# Mutations in a Minibinder for a Bradyrhizobium Nucleotidyltransferase Domain-Containing Protein

The target is a nucleotidyltransferase domain-containing protein from Bradyrhizobium.

Target sequence: MSVMADSMHHSVDQTEALTPVAQRALDLFGHAARAAYGDGLVQLVLFGSRSRGEARSDSDIDVAVVLRNLPDRRADRDRLADLAYDAIVETSLDIQTVPVSLDEWEHPEHHTNPALIRAIKRDGVVVEADHDPRPAEQSIPFS

Starting minibinder, the first parent: QLFRFVDAEDAFPLLAYLVRLNRNDPEAMAEIIRYFSEQVERYPGNPEYGRLARFLEAVARRFRREQA

The two are predicted to dock like this:
Amino acid sequence: MSVMADSMHHSVDQTEALTPVAQRALDLFGHAARAAYGDGLVQLVLFGSRSRGEARSDSDIDVAVVLRNLPDRRADRDRLADLAYDAIVETSLDIQTVPVSLDEWEHPEHHTNPALIRAIKRDGVVVEADHDPRPAEQSIPFS
Amino acid sequence: QLFRFVDAEDAFPLLAYLVRLNRNDPEAMAEIIRYFSEQVERYPGNPEYGRLARFLEAVARRFRREQA
Repeated sequence: MSVMADSMHHSVDQTEALTPVAQRALDLFGHAARAAYGDGLVQLVLFGSRSRGEARSDSDIDVAVVLRNLPDRRADRDRLADLAYDAIVETSLDIQTVPVSLDEWEHPEHHTNPALIRAIKRDGVVVEADHDPRPAEQSIPFS
Repeated sequence: QLFRFVDAEDAFPLLAYLVRLNRNDPEAMAEIIRYFSEQVERYPGNPEYGRLARFLEAVARRFRREQA
């Protein structure tokens, strides 16, 4: 493994995780999700290969959608897929959404896949509908 | 036919592109959905076709809503 690969980890984990087309897909999805959920949308967190700087230009976009309330996970999963549809069609990039309630975000053991939630909190990048992404720090629990 | 040269990894972006071009043409959309449904059924265990199948289901669901 080359020394340059280690150096590039430092420079890649922020804005270079998102190509222009991936950023447009996230902007389209984020706008639609904010319009649909309003204040019920707590945050969007990019995870997966793009959050780790391992993405190719055609890599999927993996997004955790933290919702204040998630009373019917299947209904919200379907709703999020519908909200992602136009962005997928426009950009040809798949958007994989993972709905997470605020309770599950604060208490990963309440989610069906706690290891996934912990990994997203550790490595994910918080993104916003207004196109102001920030690197994910250690997730700050809501208490 | 164009679709016979598309492998599983390229099928997803092709479907998205064809929908973008044809979403206002119901006959073309029906043909696109039929073709990709046959591809998904032909390779049911292929992980690359997992995301294709999910997106295709969303395409078909949107199409049915628009026809009703």

Every structure and every outcome described here was computed, not measured, so whether any of these designs really binds is unknown.

## Helices 1 and 3 beside Asp60, Ser92 and Asp94

For P13A/R51K, the model expected binding to rise clearly over the starting design. Binder residue 13, in helix 1, only grazed the target's Ser92, both as proline and as alanine. Residue 51, in helix 3, had more to do. Arg51 formed a salt bridge with the target's Asp60; Lys51 kept that bridge and also packed against Asp94. The binder's unmutated Ala58 now rested on the target's Tyr85. A positive charge probably suits this acidic spot, though the two mutations were not separated. This candidate became the parent.

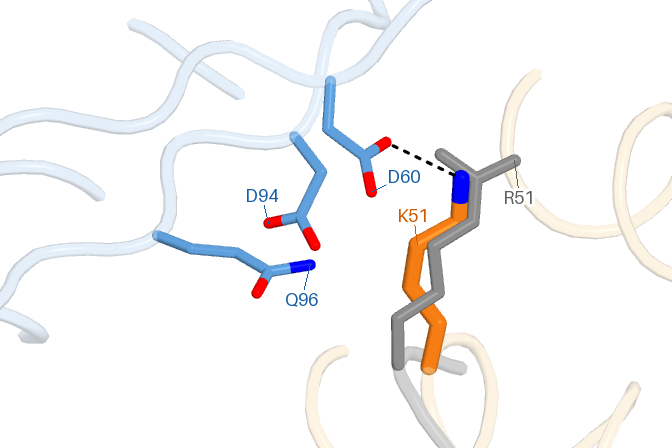
R51K beside target residues Asp60, Asp94 and Gln96, with the old side chain in gray, the new one in orange and the target's residues in blue. Here and below, any dashes link polar atoms that lie close in one sampled model; a bond that most other predictions lack is treated as absent in the text.

On the matter of F12H/A16Q, binding was predicted to suffer badly. Both residues sit in the binder's helix 1. In the parent, Phe12 packed against the target's Ile88 and Asp94, while Ala16 lay against Ser92. The model gave no trustworthy arrangement for the mutant complex, so its new contacts cannot be read. One likely factor is that histidine is more polar than phenylalanine and suits the neighborhood of Ile88 less well. The larger Gln16 may also have contributed. The parent stayed in place.

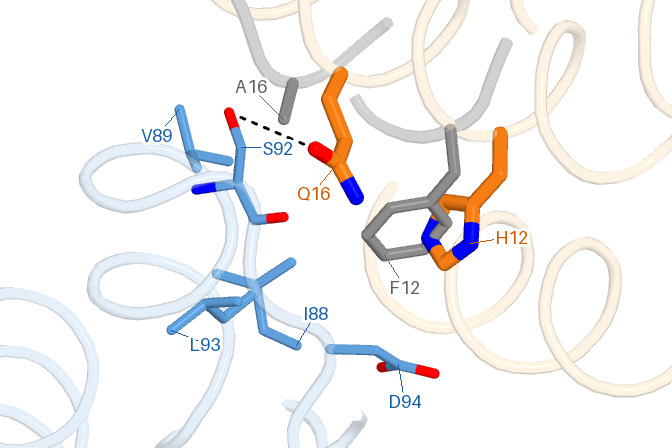
F12H and A16Q near target residues Ile88, Val89, Ser92, Leu93 and Asp94.

The V19F/R62G variant showed much reduced binding to the target in the prediction. Val19, in helix 1, had packed on the target's Val89. Arg62, in helix 3, had done three jobs: its side chain hydrogen-bonded to the backbone of Asp82, lay against Tyr85 and formed a salt bridge with Asp86. Again the modelled complex was too uncertain to interpret. Glycine has no side chain with which to do any of Arg62's work, which probably hurt, but the effect of V19F remains unknown. The parent was kept.

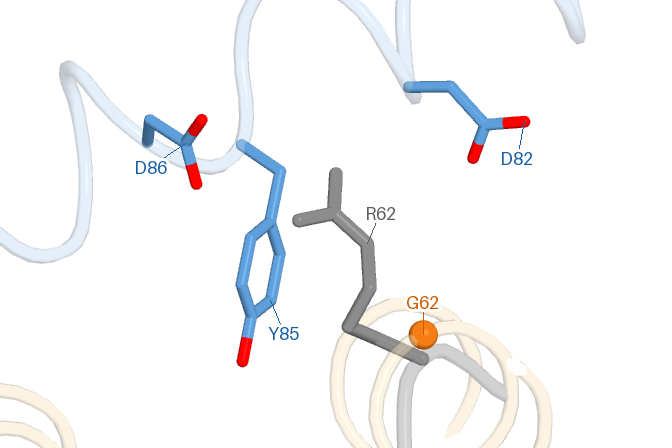
R62G, laid onto the earlier design's pose, near target residues Asp82, Tyr85 and Asp86.

For K51E/R61I, the model expected binding to fall, plainly but not drastically. Lys51 had bridged to the target's Asp60 and packed on Asp94. Glu51 instead brought a negative charge close to both aspartates, though it gained a hydrogen bond to Gln96. Repulsion between like charges is the likely problem. Residue 61, also in helix 3, had no lasting contact with the target before or after, so the contacts say nothing about its share. The parent did not change.

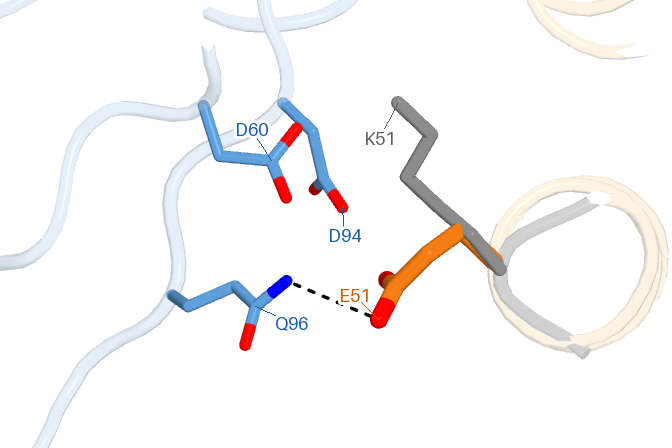
K51E near target residues Asp60, Asp94 and Gln96.

On the matter of A16G/R20M, binding was predicted to suffer severely. Ala16 had packed on the target's Ser92. Arg20, one turn along helix 1, had used its side chain to hydrogen-bond to the backbone of Val89 and Glu90 and to Ser92, while also packing on Val89 and Glu90. The mutant's placement on the target could not be trusted, so no replacement contacts are known. Methionine carries no charge and cannot reproduce arginine's hydrogen bonding, a plausible reason for the loss. The parent was retained.

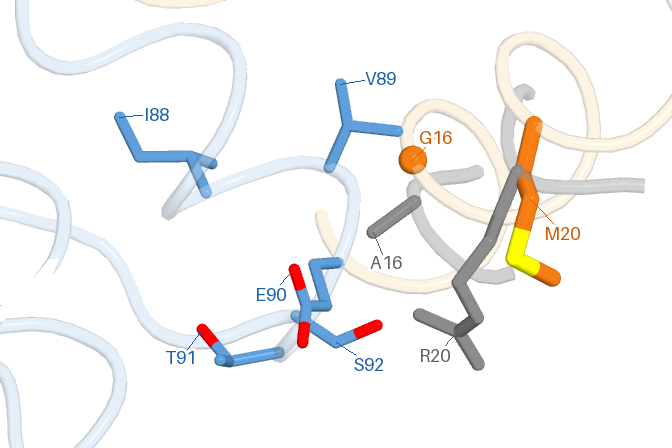
A16G and R20M near target residues Ile88, Val89, Glu90, Thr91 and Ser92.

## The arginines facing Asp82, Asp86 and Glu90

The R62L/R65H variant showed greatly reduced binding to the target, according to the model. In helix 3, Leu62 still packed on the target's Tyr85 but lost Arg62's hydrogen bond to the backbone of Asp82 and its salt bridge with Asp86. Arg65 had formed a salt bridge with Asp82; His65 made no lasting contact. The binder's Arg23, although not mutated, also lost its salt bridge with the target's Glu90. Leucine probably could not make up for the missing charge at position 62. This candidate was set aside.

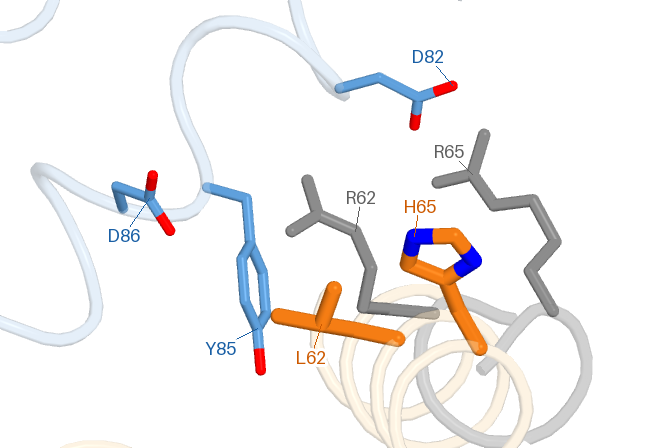
R62L and R65H near target residues Asp82, Tyr85 and Asp86.

For R20Q/R62I, the model expected binding to fall steeply. Gln20 kept only its packing on the target's Val89, without the hydrogen bonds of Arg20. Ile62 packed on Asp82 and Tyr85 but made neither the hydrogen bond nor the salt bridge of Arg62. Elsewhere, the binder's Arg23 switched its salt bridge from Glu90 to Asp86, and Ala58 moved off Tyr85. Removing two positive charges from an acidic site is a likely cause, with the shares of the two mutations unresolved. The parent carried on.

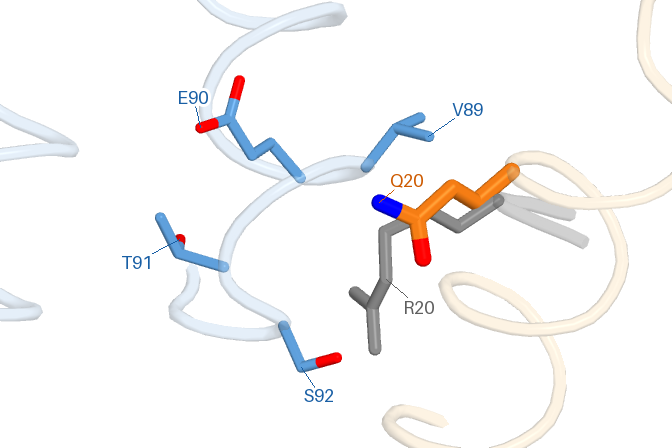
R20Q near target residues Val89, Glu90, Thr91 and Ser92.

On the matter of R23L/R65E, binding was predicted to suffer heavily. Arg23 lies in the loop after helix 1, where it had formed a salt bridge with the target's Glu90; Leu23 found no steady partner. At the other site, in helix 3, Arg65 had paired with Asp82, and Glu65 made no lasting contact. Both mutations gave up a positive charge facing an acid, which probably explains at least part of the fall. The parent remained the same.

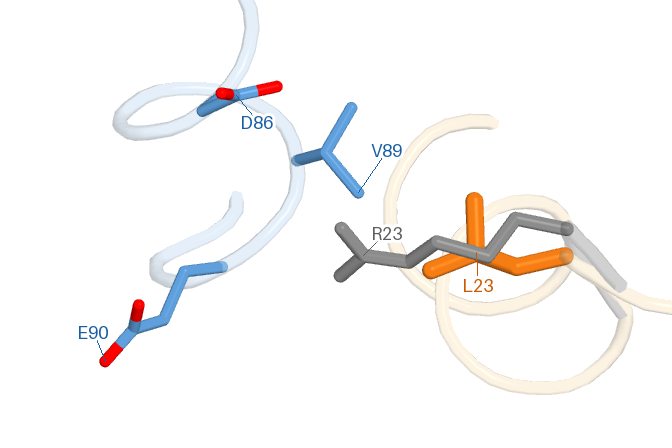
R23L near target residues Asp86, Val89 and Glu90.

## The helix 3 surface around Tyr85

The A58E/V59T/R62Y variant showed reduced binding to the target in the model, a plain drop. All three residues lie in helix 3, and all three still packed on the target's Tyr85 after mutation. Thr59 even added a hydrogen bond to it, and the binder's Arg23 gained a salt bridge with Asp86. Tyr62, however, lost Arg62's hydrogen bond to the backbone of Asp82 and its salt bridge with Asp86. A neutral tyrosine probably cannot replace arginine's charge here, though Glu58 may also have weighed on the result. The parent was kept.

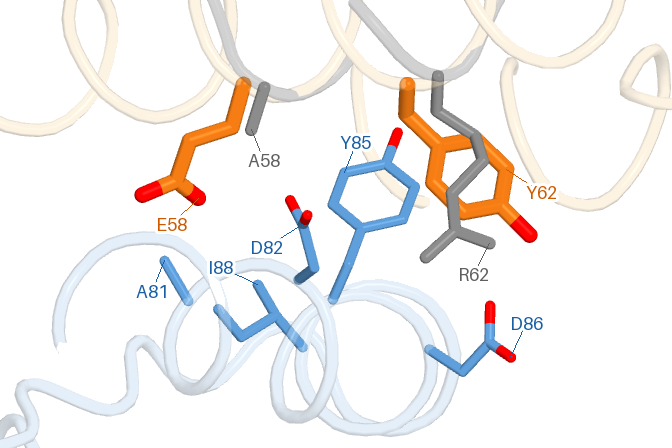
A58E and R62Y near target residues Ala81, Asp82, Tyr85, Asp86 and Ile88.

For F12N/F55Q/R62V, the model expected binding to fall sharply. Phe12, in helix 1, had packed on the target's Ile88 and Asp94. Phe55, in helix 3, had covered Tyr85, Ile88 and Val89, and Arg62 had held Asp82, Tyr85 and Asp86. No dependable complex emerged, leaving the new side chains without readable contacts. Exchanging two large aromatic residues for polar ones probably weakened the nonpolar contact, but the loss cannot be divided among the three mutations. The parent stood.

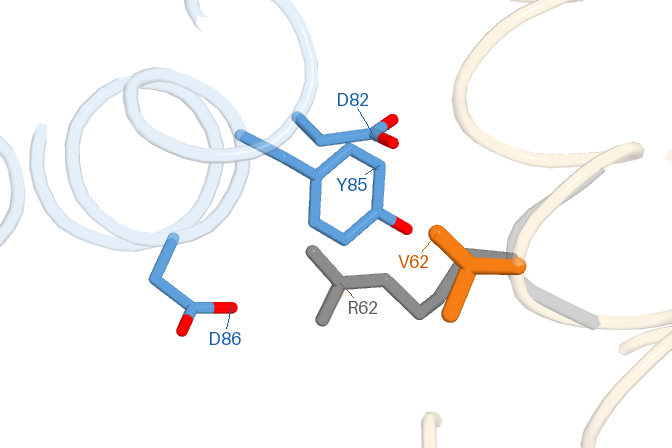
R62V, laid onto the earlier design's pose, near target residues Asp82, Tyr85 and Asp86.

On the matter of E9G/R54I/F55V, binding was again predicted to suffer badly. Glu9, in helix 1, had sat near the target's Asp58, an unfavorable pairing of like charges. Arg54, in helix 3, had made only marginal contact with Asp94 and Gln96, whereas its neighbor Phe55 had packed on Tyr85, Ile88 and Val89. The mutant complex could not be placed reliably. Valine is nonpolar but much smaller than phenylalanine, so it may have covered too little of that surface. No mutation was tested alone, and the parent continued.

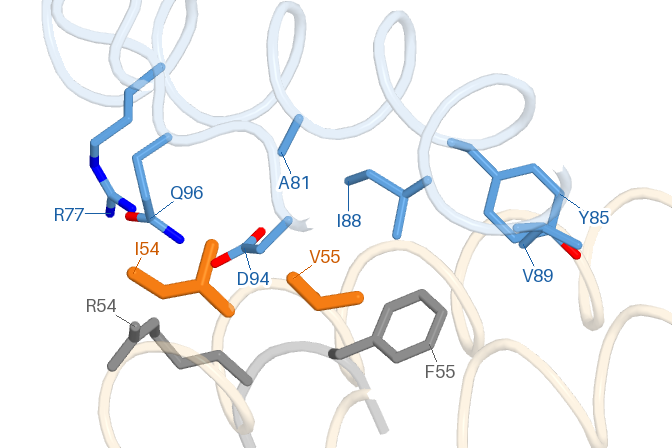
R54I and F55V near target residues Tyr85, Ile88, Val89, Asp94 and Gln96.

The F12N/A16I/V59H variant showed strongly reduced binding to the target, as predicted by the model. This time the contacts were readable, and several looked attractive. Asn12 hydrogen-bonded to the target's Asp94, Ile16 packed on Ile88, Ser92 and Asp94, and His59 both packed on Tyr85 and hydrogen-bonded to it. Against that, Phe12's packing on Ile88 was gone, Arg23 lost its salt bridge with Glu90, and Lys51 no longer packed on Asp94. Polar Asn12 was probably a poor substitute for an aromatic ring beside Ile88. The parent was unchanged.

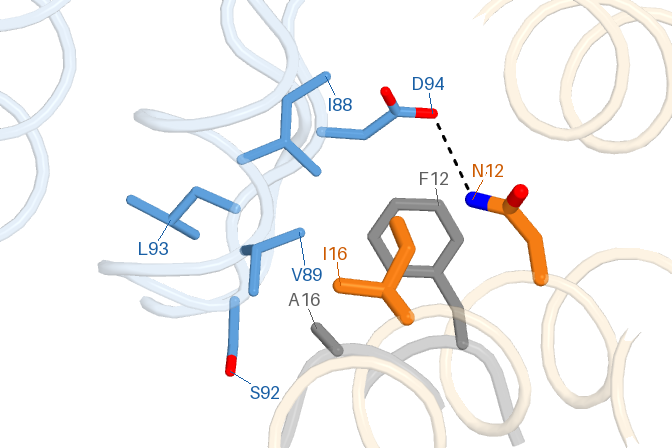
F12N and A16I near target residues Ile88, Val89, Ser92, Leu93 and Asp94.

For D25S/G50S/A58L, the model expected binding to rise clearly. Residue 25, in a loop, and residue 50, in helix 3, had no steady contact with the target before or after. Ala58 had packed on the target's Tyr85 alone; Leu58 reached both Ala81 and Tyr85. The binder's Arg20 lost its hydrogen bond to the backbone of Glu90, and Glu9 no longer sat close to Asp58. Leucine's larger nonpolar side chain probably helped by covering more of the target, although the serines may have contributed. This candidate became the new parent.

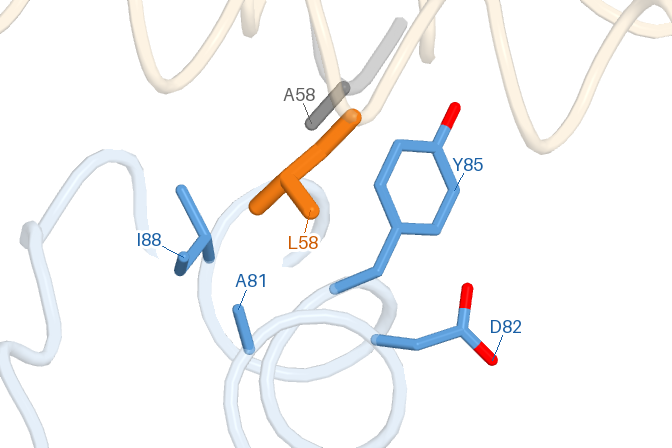
A58L near target residues Ala81, Asp82, Tyr85 and Ile88.

## Helix 1, its flanking loops and residue 51

On the matter of R23H/K51Y, binding was predicted to suffer, by a plain margin. His23, in the loop after helix 1, lost the salt bridge Arg23 had made with the target's Glu90 and gained nothing lasting. In helix 3, Tyr51 packed on Gln96 but gave up Lys51's salt bridge with Asp60 and its packing on Asp94. Tyrosine is neutral, so it probably could not serve this acidic spot as lysine did. The parent held its place.

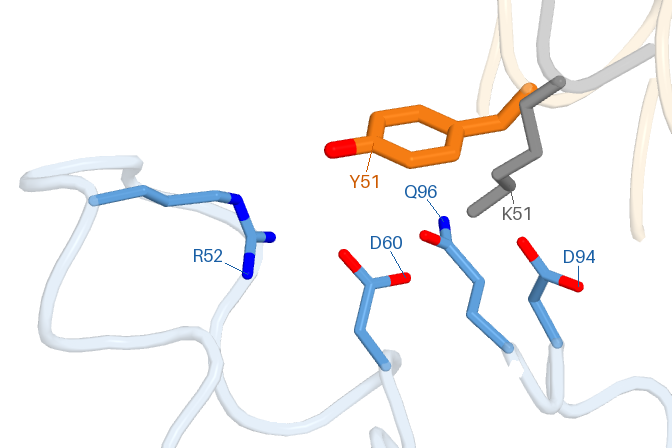
K51Y near target residues Asp60, Asp94 and Gln96.

The A16S/R20F variant showed reduced binding to the target in the prediction, again a plain drop. Ser16 kept its packing on the target's Ser92 and added hydrogen bonds to Ser92 and to the backbone of Ile88 and Val89. Phe20 retained only the packing on Val89, losing Arg20's hydrogen bonds to Ser92 and the backbone of Val89 as well as its packing on Glu90. Phenylalanine has neither the charge nor the hydrogen-bonding ability of arginine, which probably outweighed the gains at serine. The parent remained.

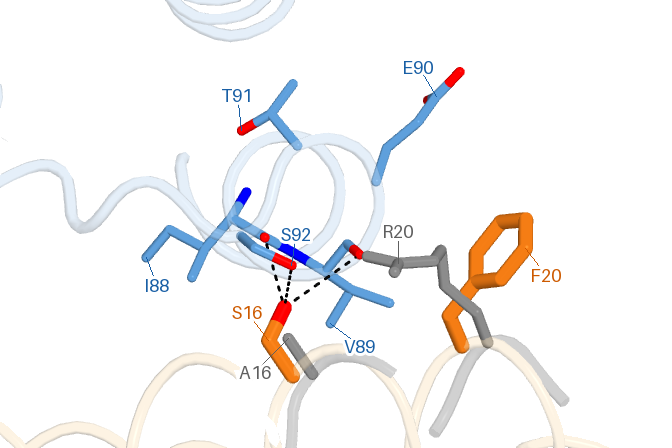
A16S and R20F near target residues Ile88, Val89, Glu90, Thr91 and Ser92.

For Q1S/D10Q, the model expected binding to rise clearly. Residue 1 lies in the loop before helix 1, and residue 10 lies within that helix. Neither made steady contact with the target before or after, so the contacts do not explain the gain. Removing Asp10's negative charge may have suited an acidic target, but that is only a possibility. This candidate became the parent.

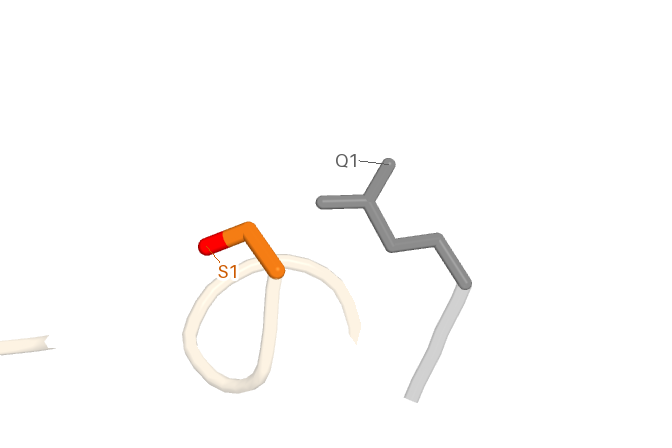
Q1S, with the old binder laid onto the new pose and no target residue close enough to be drawn.

## The best design

That Q1S/D10Q candidate was the overall best, with predicted binding far better than that of the starting design. It combined Q1S/D10Q/P13A/D25S/G50S/R51K/A58L.

Best design: SLFRFVDAEQAFALLAYLVRLNRNSPEAMAEIIRYFSEQVERYPGNPEYSKLARFLELVARRFRREQA

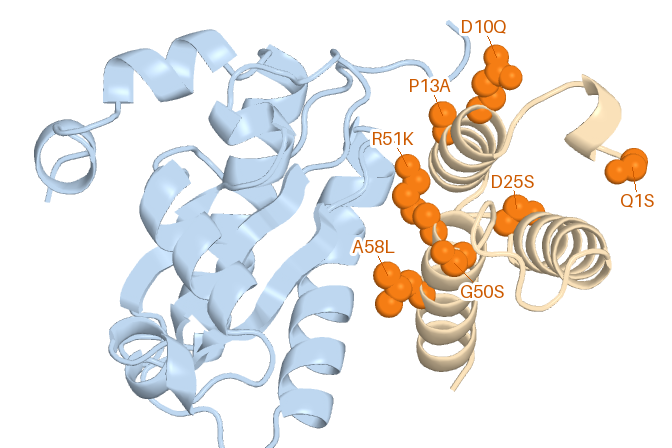
The whole complex, with the target in pale blue, the binder in pale orange and the side chains that differ from the start shown as orange spheres.

## What this target wants from a binder

The predictions favor a nonpolar core ringed by positive charge. In the core, Phe12 covers the target's Ile88, and Phe55 covers Tyr85, Ile88 and Val89. Polar replacements at either position, and the smaller valine at 55, appeared only in candidates that lost. Leu58 adds nonpolar cover over Ala81 and Tyr85. Val19 packs on Val89, but its one replacement was tested alongside the loss of Arg62.

Around that core, arginine is favored at 20, 23, 62 and 65, where it meets the target's Val89 backbone and Ser92, then Glu90, then Asp82 and Asp86, and finally Asp82. Every replacement tried at these positions came in a losing candidate, including nonpolar ones at 62 that still touched Tyr85. Position 51 favors a positive charge near Asp60 and Asp94, with lysine in the best design; glutamate and tyrosine both appeared in losing candidates.

Ala16 is best left small for now, since glycine, serine, glutamine and isoleucine all came in losing company. Position 59 is less settled: threonine and histidine kept contact with Tyr85, yet their candidates also lost. Glu9 remains close to the acidic Asp60 and may be a weak point, but its only replacement, glycine, was never tested alone.

The main things to avoid are negative charge facing the target's acids, loss of the arginines, and polar residues in place of the phenylalanines. Because mutations were always made in groups, these remain predicted preferences, not proven individual effects.